Shaping a nanobody against an immunity protein from Thalassospira

A surface that mixes charged side chains with exposed aromatic and aliphatic ones poses a double problem: a binder must cover the greasy patches without depriving nearby polar groups of hydrogen-bond partners. The target here, the Immunity protein 63 domain-containing protein from Thalassospira, offers such a site, built mostly from helices and loops. Every structure and outcome described below is computed, not measured.

Target sequence: MIPEYENILSSIKPPLADVGFCLIDNSDFLAEFETTDGWKIKFEGERYYRPLIEISITPPEEDDGYSVRILMECFWEVKGGKSTPPTAVNQANFINERLRGWISKKENYEIYYKKKNEVIGG

Starting nanobody: EVQLVESGGGLVQPGGSLRLSCAASGFTIIFYFMSWVRQAPGKGLEWIGRIDYDGITYYNPSLKSLVTISRDNSKNTLYLQMNSLRAEDTATYYCARDDDARGRMGYWGQGTTVTVSS

Modelled complex:
């Protein structure tokens, strides 16, 4: 990653490593992580709107990722209580805490698709 | 249903201060970039500033010394504090949700009008 994103990338490595994510690619605007059982994470930095980042997670055997920010919003809407801002570190902590539970359950993704359509308009 | 409702506008004397509110419903504001924009009578839109996911604020350089953006996450509400107001600050003030974090604001409030006059 370029210097503008490298500090953010370094901050997310420990919580991701704790649940088995290994960094497999690191280019100027993209870092990719993978577990041995096929979960993938993309950490993408914007070229023109710095320091903006996007984190997506791809379940095993799927081709398209899910925005972790949108997954977090969906999680807190279902659970209620005090949500946390979707900083890069908080997104990594969410993955650490929820990967093998809430994130792995397909029934939780109906709300995701509804929310994604609102964000993208369609 | 996503809704944004601005309030707190009105008549204020030159040199005065005013705090505008934007009550959000149908979504949680901390998951979006939120912006303030204004439109003076007969003029185009002027971006005031935004607050990002982590609470960091960015401002139009020409307005930076006059405005402060904040939020209250427990009330799902965005604020614009304006100080040292002048007649040229007379405008309708809007809050907007930046859906893609690139300045494409898909949802806007109806606006609140600020009039700075003696």
């Amino acid at each position: 990653m370029i210097p503008e994103y490298e500090n953010i990338l370094s901050s997310i490595k420990p919580p991701l490593a704790d649940v088995g994510f290994c960094l497999i690619d690191n280019s100027d605007f993209l870092a990719e992580f993978e577990t041995t059982d096929g979960w993938k994470i993309k950490f993408e930095g914007e070229r023109y709107y710095r320091p903006l980042i996007e984190i997506s997670i791809t379940p095993p055997e799927e081709d398209d990722g899910y925005s972790v920010r949108i997954l977090m919003e969906c999680f807190w809407e279902v659970k209620g209580g005090k949500s946390t801002p979707p900083t890069a570190v908080n997104q990594a902590n969410f993955i650490n805490e929820r990967l093998r539970g809430w994130i792995s359950k397909k029934e939780n993704y109906e709300i995701y698709y509804k929310k994604k359509n609102e964000v993208i308009g369609g | 249903e996503v809704q944004l409702v601005e309030s707190g506008g009105g008549l204020v004397q030159p040199g005065g201060s005013l705090r505008l509110s934007c009550a959000a419903s149908g979504f949680t504001i901390i998951f979006y970039f939120m912006s303030w924009v204004r439109q003076a009578p007969g003029k185009g839109l002027e971006w005031i500033g935004r607050i990002d996911y982590d609470g960091i604020t960015y401002y139009n350089p020409s307005l930076k010394s006059l405005v402060t953006i904040s939020r209250d996450n427990s009330k799902n509400t965005l604020y614009l504090q304006m100080n040292s107001l002048r007649a040229e600050d007379t405008a309708t003030y809007y809050c907007a949700r930046d859906d893609d974090a690139r300045g494409r604001m898909g949802y806007w409030g109806q606006g609140t009008t600020v009039t700075v006059s003696s």

Residues are numbered sequentially along each chain, not by an antibody scheme. Every change is made in the binder, and each variant is compared with its parent, the best design so far.

The first variant carries Thr28Arg in CDR1. The starting nanobody has no reliable placement on the target, so the threonine's contacts are unknown. The modelled interface improves, and this becomes the parent. Arg28 lies against target Trp76 and Ser83 and hydrogen-bonds to Ser83 and the backbone of Trp76 and Gly81. Its reach and multiple donors may help anchor the loop.

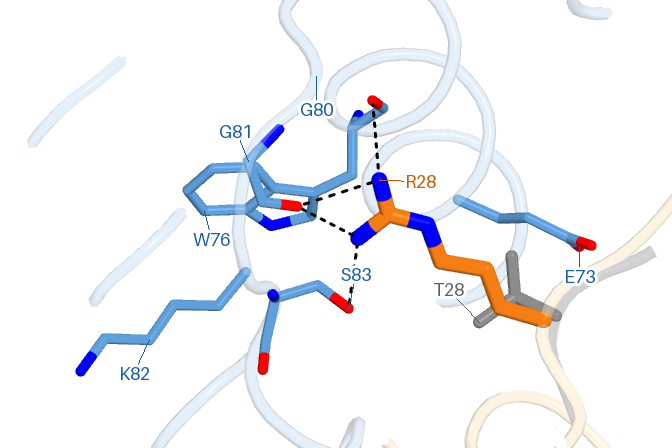
Thr28Arg near target Trp76, Gly81 and Ser83, with the old side chain gray, the new one orange and target residues blue. The close-ups each come from a single predicted structure, whose polar contacts are dashed; the text follows the consensus of the predictions, so the two can differ.

Asp98Glu lengthens a CDR3 acid that has no consistent target partner. The variant ranks lower. Its placement is uncertain, and no lost contact of Asp98 explains why.

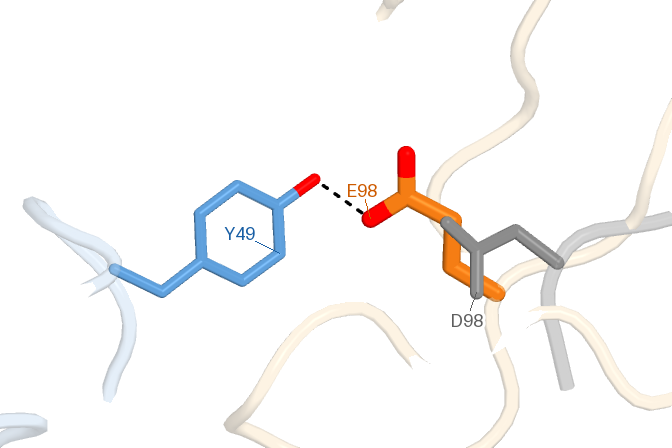
Asp98Glu beside target Tyr49.

Tyr32Asp, Tyr53His and Asp99Val come together. In the parent, Tyr32 hydrogen-bonds to target Glu73, Tyr53 rests on target Arg69 and Pro86, and Asp99 meets target Val119. Predicted binding is far weaker, with no dependable pose. Losing two large rings may be costly, but the three effects cannot be separated.

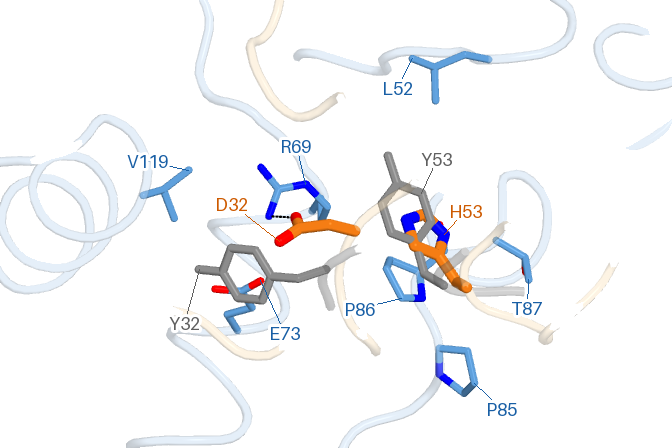
Tyr53His and Tyr32Asp near target Arg69, Glu73 and Pro86.

Tyr32Phe and Tyr53Phe remove only the hydroxyls from the rings that meet target Glu73, Arg69 and Pro86. The modelled interface deteriorates sharply and loses its defined arrangement. One plausible cause is that phenylalanine at 32 cannot donate a hydrogen bond to target Glu73, although position 53 may contribute.

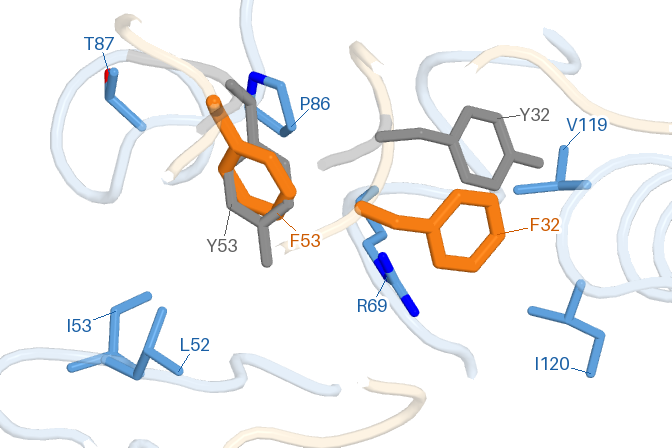
Tyr53Phe and Tyr32Phe near target Arg69, Pro86 and Val119.

Arg28His and Ile30Asn alter the CDR1 arginine on target Trp76 and Ser83 and the isoleucine along target Ser83, Thr84 and Pro85. The pair is expected to hurt badly, and no clear complex emerges. Histidine's shorter reach, asparagine's polarity or both could be responsible.

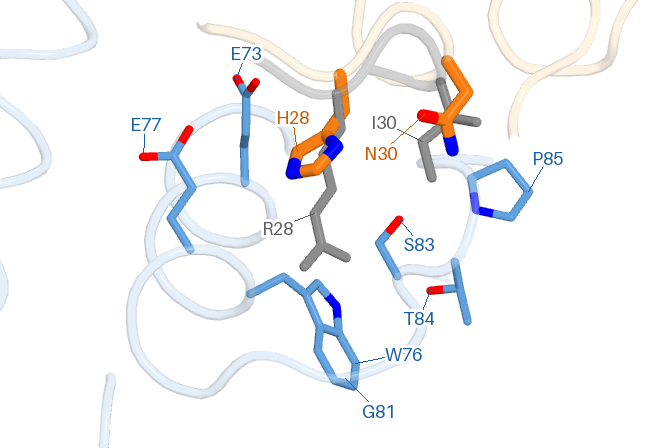
Arg28His and Ile30Asn near target Trp76, Ser83 and Pro85.

Arg97Thr shortens a CDR3 residue that only grazes target Glu118. This variant is inferior by the score and cannot be placed reliably. So marginal a contact offers little explanation.

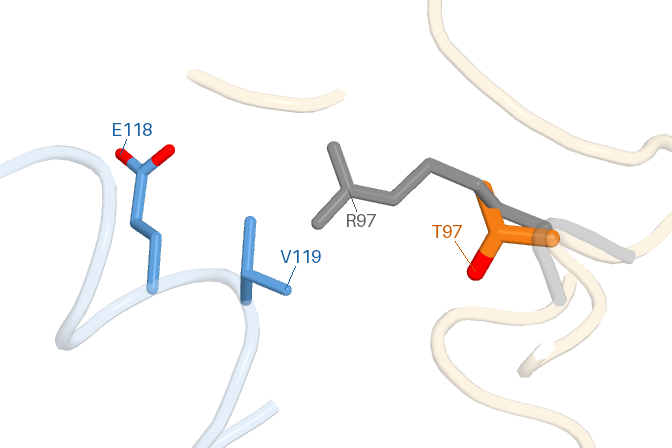
Arg97Thr, laid onto the parent's pose, near target Glu118 and Val119.

Arg102His replaces a CDR3 arginine that forms a salt bridge with target Glu46 and leans on target Tyr49 and Leu52. The variant ranks far lower, without a settled pose. Histidine, shorter and mostly neutral, probably cannot supply the same reach and charge.

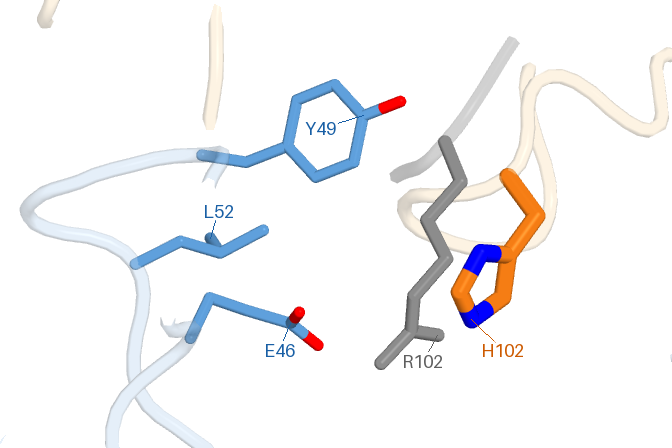
Arg102His near target Glu46, Tyr49 and Leu52.

The next variant combines Asp52Asn, Ala101Ile and Tyr107Ser. Asp52 has no regular partner, Ala101 touches target Leu52, and Tyr107 hydrogen-bonds to the backbone of target Glu118. It is predicted to bind much more weakly. With no trustworthy structure, the loss cannot be traced to one change.

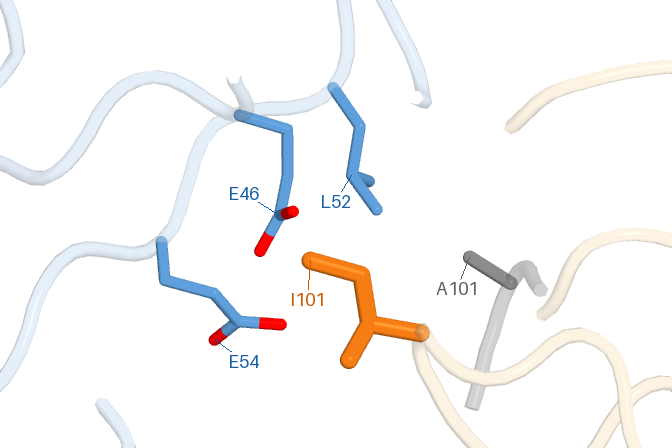
Ala101Ile, laid onto the parent's pose, near target Glu46, Leu52 and Glu54.

Asp52Asn and Tyr107Ser now appear with Arg97Thr, altering the unpartnered aspartate and two neighbours of target Glu118. The variant ranks higher and becomes the parent. Asn52 meets target Leu52, Thr97 touches target Val119 and hydrogen-bonds to its backbone, and Ser107 bonds to the backbone of target Glu118 and Val119. Binder Val2, Gly26 and Phe27 also engage this helix, while Arg28 lets go of target Gly81 and Ser83. Small hydroxyl side chains at both 97 and 107 may let the helix approach more closely. Since Arg97Thr alone ranks lower, its value evidently depends on its companions.

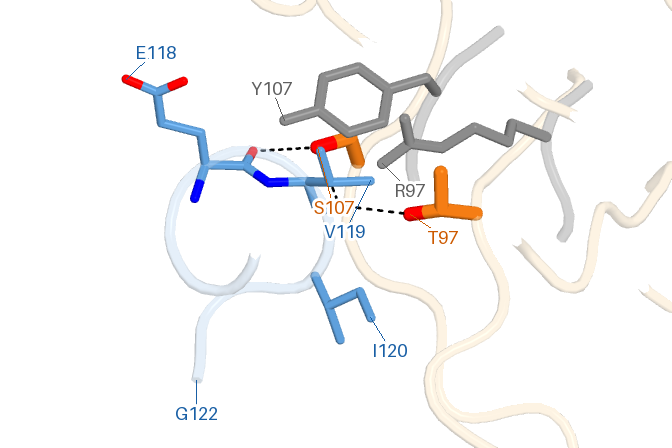
Tyr107Ser and Arg97Thr near target Glu118, Val119 and Ile120.

Asp99Val and Ala101Ile make CDR3 more hydrophobic. In this parent, Asp99 lies against target Ile120 and Ala101 has no persistent contact. The ranking is essentially unchanged, so the parent stays. Val99 still meets target Ile120 and Ile101 reaches target Glu46, Tyr49 and Leu52, but binder Arg50 and Tyr58 lose contacts with Tyr49, perhaps offsetting the gain.

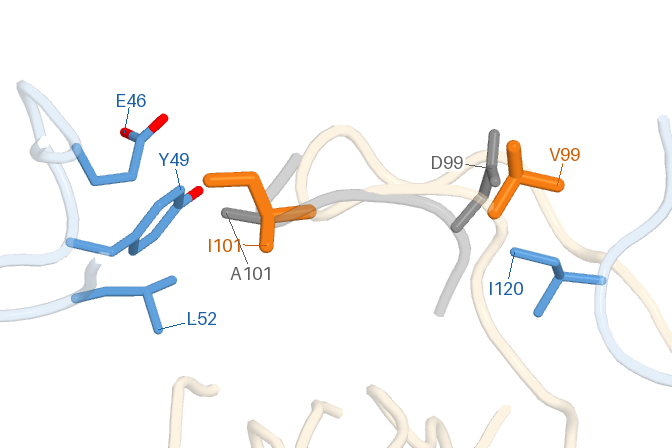
Ala101Ile and Asp99Val near target Glu46, Tyr49, Leu52 and Ile120.

Thr97Phe puts a ring in place of the threonine bonded to the backbone of target Val119. The modelled interface deteriorates greatly, leaving no credible pose. Phenylalanine lacks the hydroxyl and probably crowds the helix.

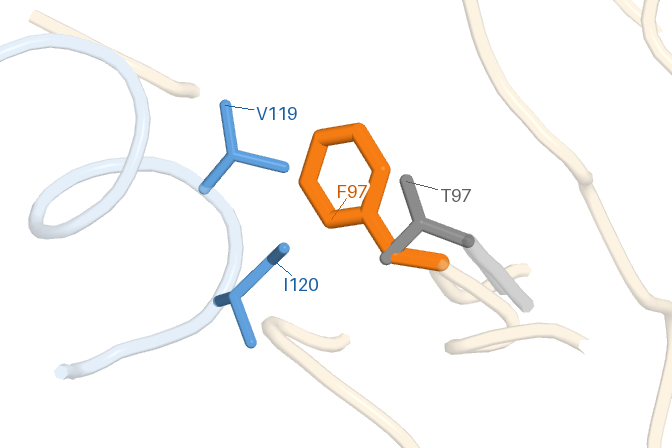
Thr97Phe near target Val119 and Ile120.

Asp98Glu is tried in the current parent, where Asp98 again lacks a stable contact. Predicted binding stays about level, and the change is not kept. Glu98 finds no partner either, and small packing gains and losses elsewhere appear to cancel.

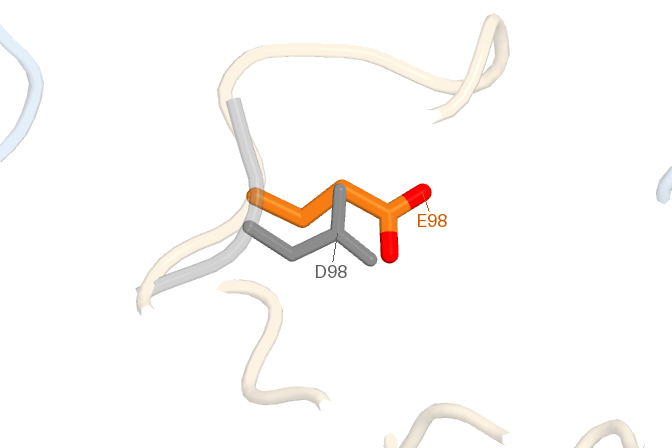
Asp98Glu, with no target residue close enough to draw.

Asp54Ser removes a CDR2 acid that just brushes target Pro51. The variant is far inferior by the score and has no well-defined placement. That faint contact does not account for the loss, though the acid might influence loop shape or charge balance.

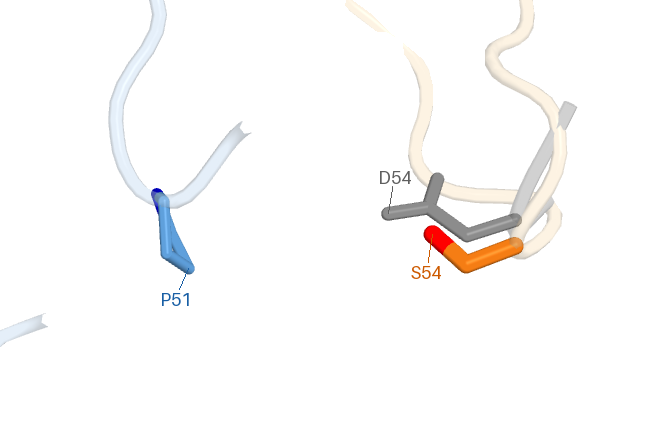
Asp54Ser, laid onto the parent's pose, beside target Pro51.

Ala101Ile alone enlarges the alanine that lacks a regular partner. It is expected neither to help nor to hurt, and the parent is retained. Ile101 touches target Glu54 and binder Phe33 gains target Arg69, but binder Arg50 leaves target Tyr49, which suggests an even trade.

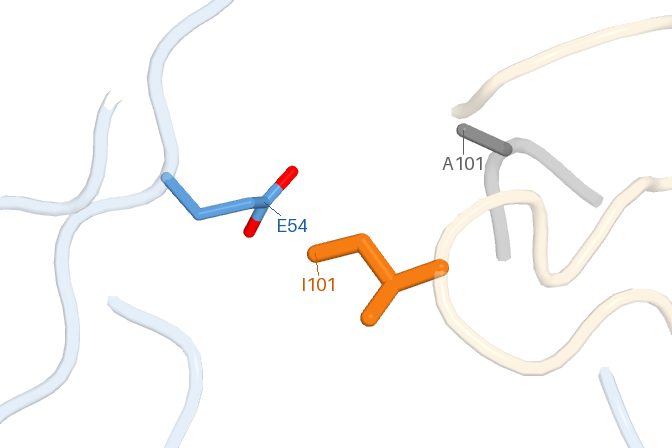
Ala101Ile beside target Glu54, with the parent laid onto the new pose.

Phe33Leu, Arg50Ser, Asp98Glu and Asp99Val are made together. Beforehand, binder Phe33 touches target Leu52, binder Arg50 touches target Tyr49, Asp98 is unpartnered and Asp99 meets target Ile120. The variant is predicted to bind more tightly, and all four are carried forward. Target Tyr49 now lies against Leu33, skims Ser50 and hydrogen-bonds to Glu98, while Val99 keeps target Ile120. Binder Arg28 and Tyr53 gain hydrogen bonds to target Ser83 and Glu54 respectively, and binder Tyr58 loses one to the target backbone. The smaller residues at 33 and 50 may give Tyr49 room to meet Glu98, but no single change can be credited.

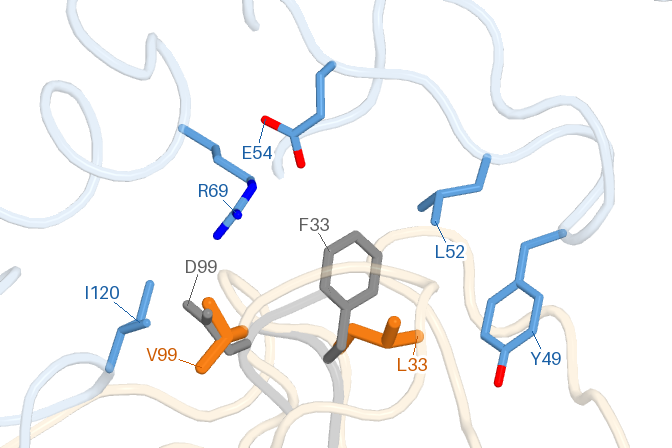
Phe33Leu and Asp99Val near target Tyr49, Leu52 and Ile120.

Tyr53Trp and Asp54Glu enlarge adjacent CDR2 residues. Tyr53 sits on target Leu52, Arg69 and Pro86 and bonds to target Glu54, while Asp54 scarcely reaches target Pro86 and Thr87. The modelled interface improves, giving a new parent. Trp53 keeps the packing and exchanges the hydrogen bond for close contact with target Glu54. The binder's own Glu54 rests on target Thr87 and bonds to the backbone of target Ala88. A broader ring and a longer acid may both help fill the gap.

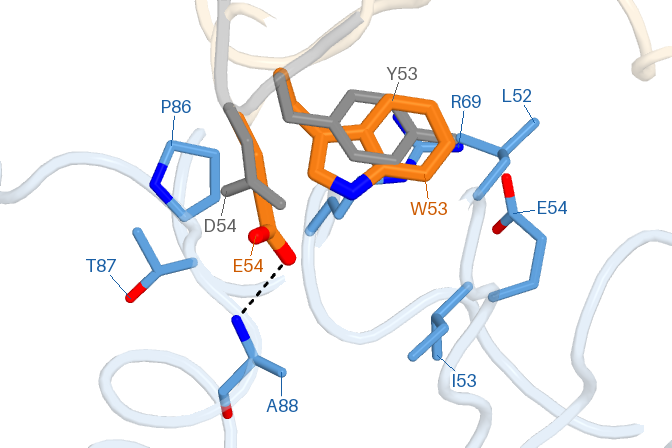
Tyr53Trp and Asp54Glu near target Leu52, Arg69, Pro86, Thr87 and Ala88.

Arg28Lys, Glu54Trp and Tyr58Gly follow. Arg28 now bonds through its backbone to target Glu73, binder Glu54 holds target Thr87 and Ala88, and Tyr58 covers target Tyr49 and Arg50 and bonds to the Tyr49 backbone. The variant ranks far lower and finds no convincing pose. Losing the acid's hydrogen bond or the tyrosine's ring could explain this, though the lysine may also matter.

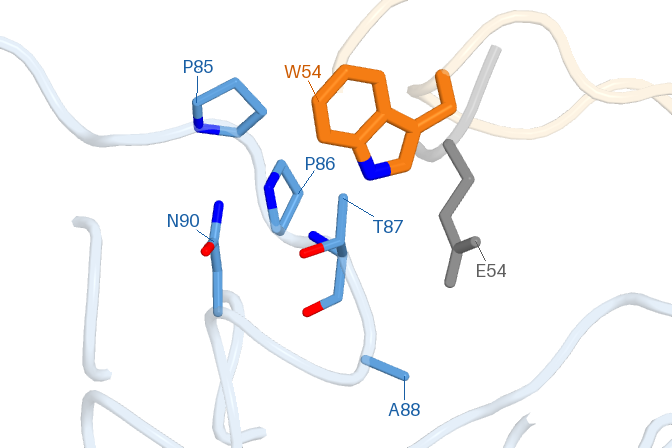
Binder Glu54Trp near target Pro86, Thr87 and Ala88.

Ala101Ile returns in a parent whose alanine already touches target Glu46 and Tyr49. The variant is superior by the score and is kept. Ile101 retains both partners and adds target Leu52. Binder Arg102 gains a hydrogen bond to target Tyr49, Tyr58 trades target Arg50 for Leu52, and Val99 leaves target Ile120. The intervening changes may have created a space that isoleucine can usefully fill.

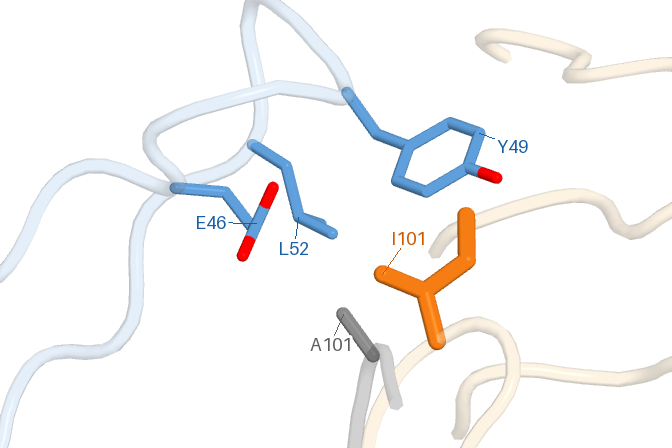
Ala101Ile near target Glu46, Tyr49 and Leu52.

This last variant is the best overall, ranking far above the start with a confidently predicted interface. It carries Thr28Arg, Phe33Leu, Arg50Ser, Asp52Asn, Tyr53Trp, Asp54Glu, Arg97Thr, Asp98Glu, Asp99Val, Ala101Ile and Tyr107Ser.

Final nanobody: EVQLVESGGGLVQPGGSLRLSCAASGFRIIFYLMSWVRQAPGKGLEWIGSINWEGITYYNPSLKSLVTISRDNSKNTLYLQMNSLRAEDTATYYCATEVDIRGRMGSWGQGTTVTVSS

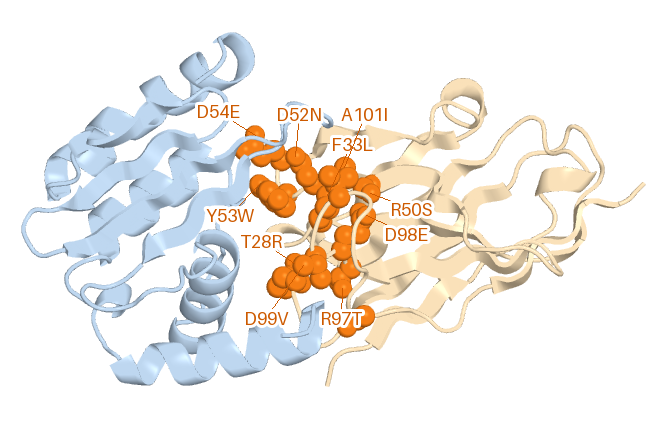
The final complex, with the target pale blue, the binder pale orange and side chains that differ from the start as orange spheres.

The predictions favor a binder with aromatic residues at 31, 32 and 53 over target Arg69, Glu73 and Pro86, including a hydroxyl at 32 for Glu73. They favor small hydroxyl side chains at 97 and 107 together, bonding to the target backbone at Glu118 and Val119, and a long acid at 54 reaching the backbone of target Ala88. Around target Tyr49 and Leu52, they favor binder Tyr58, Arg102 and, once its surroundings suit it, isoleucine at 101. Arginine at 28 helps establish a modelled pose, although its early side-chain contacts do not persist.

The same predictions argue against a bulky ring at 97, serine at 54 and histidine at 102. Less certainly, because these changes come in groups, they discourage stripping the hydroxyl from 32, making 30 polar or removing the ring at 58.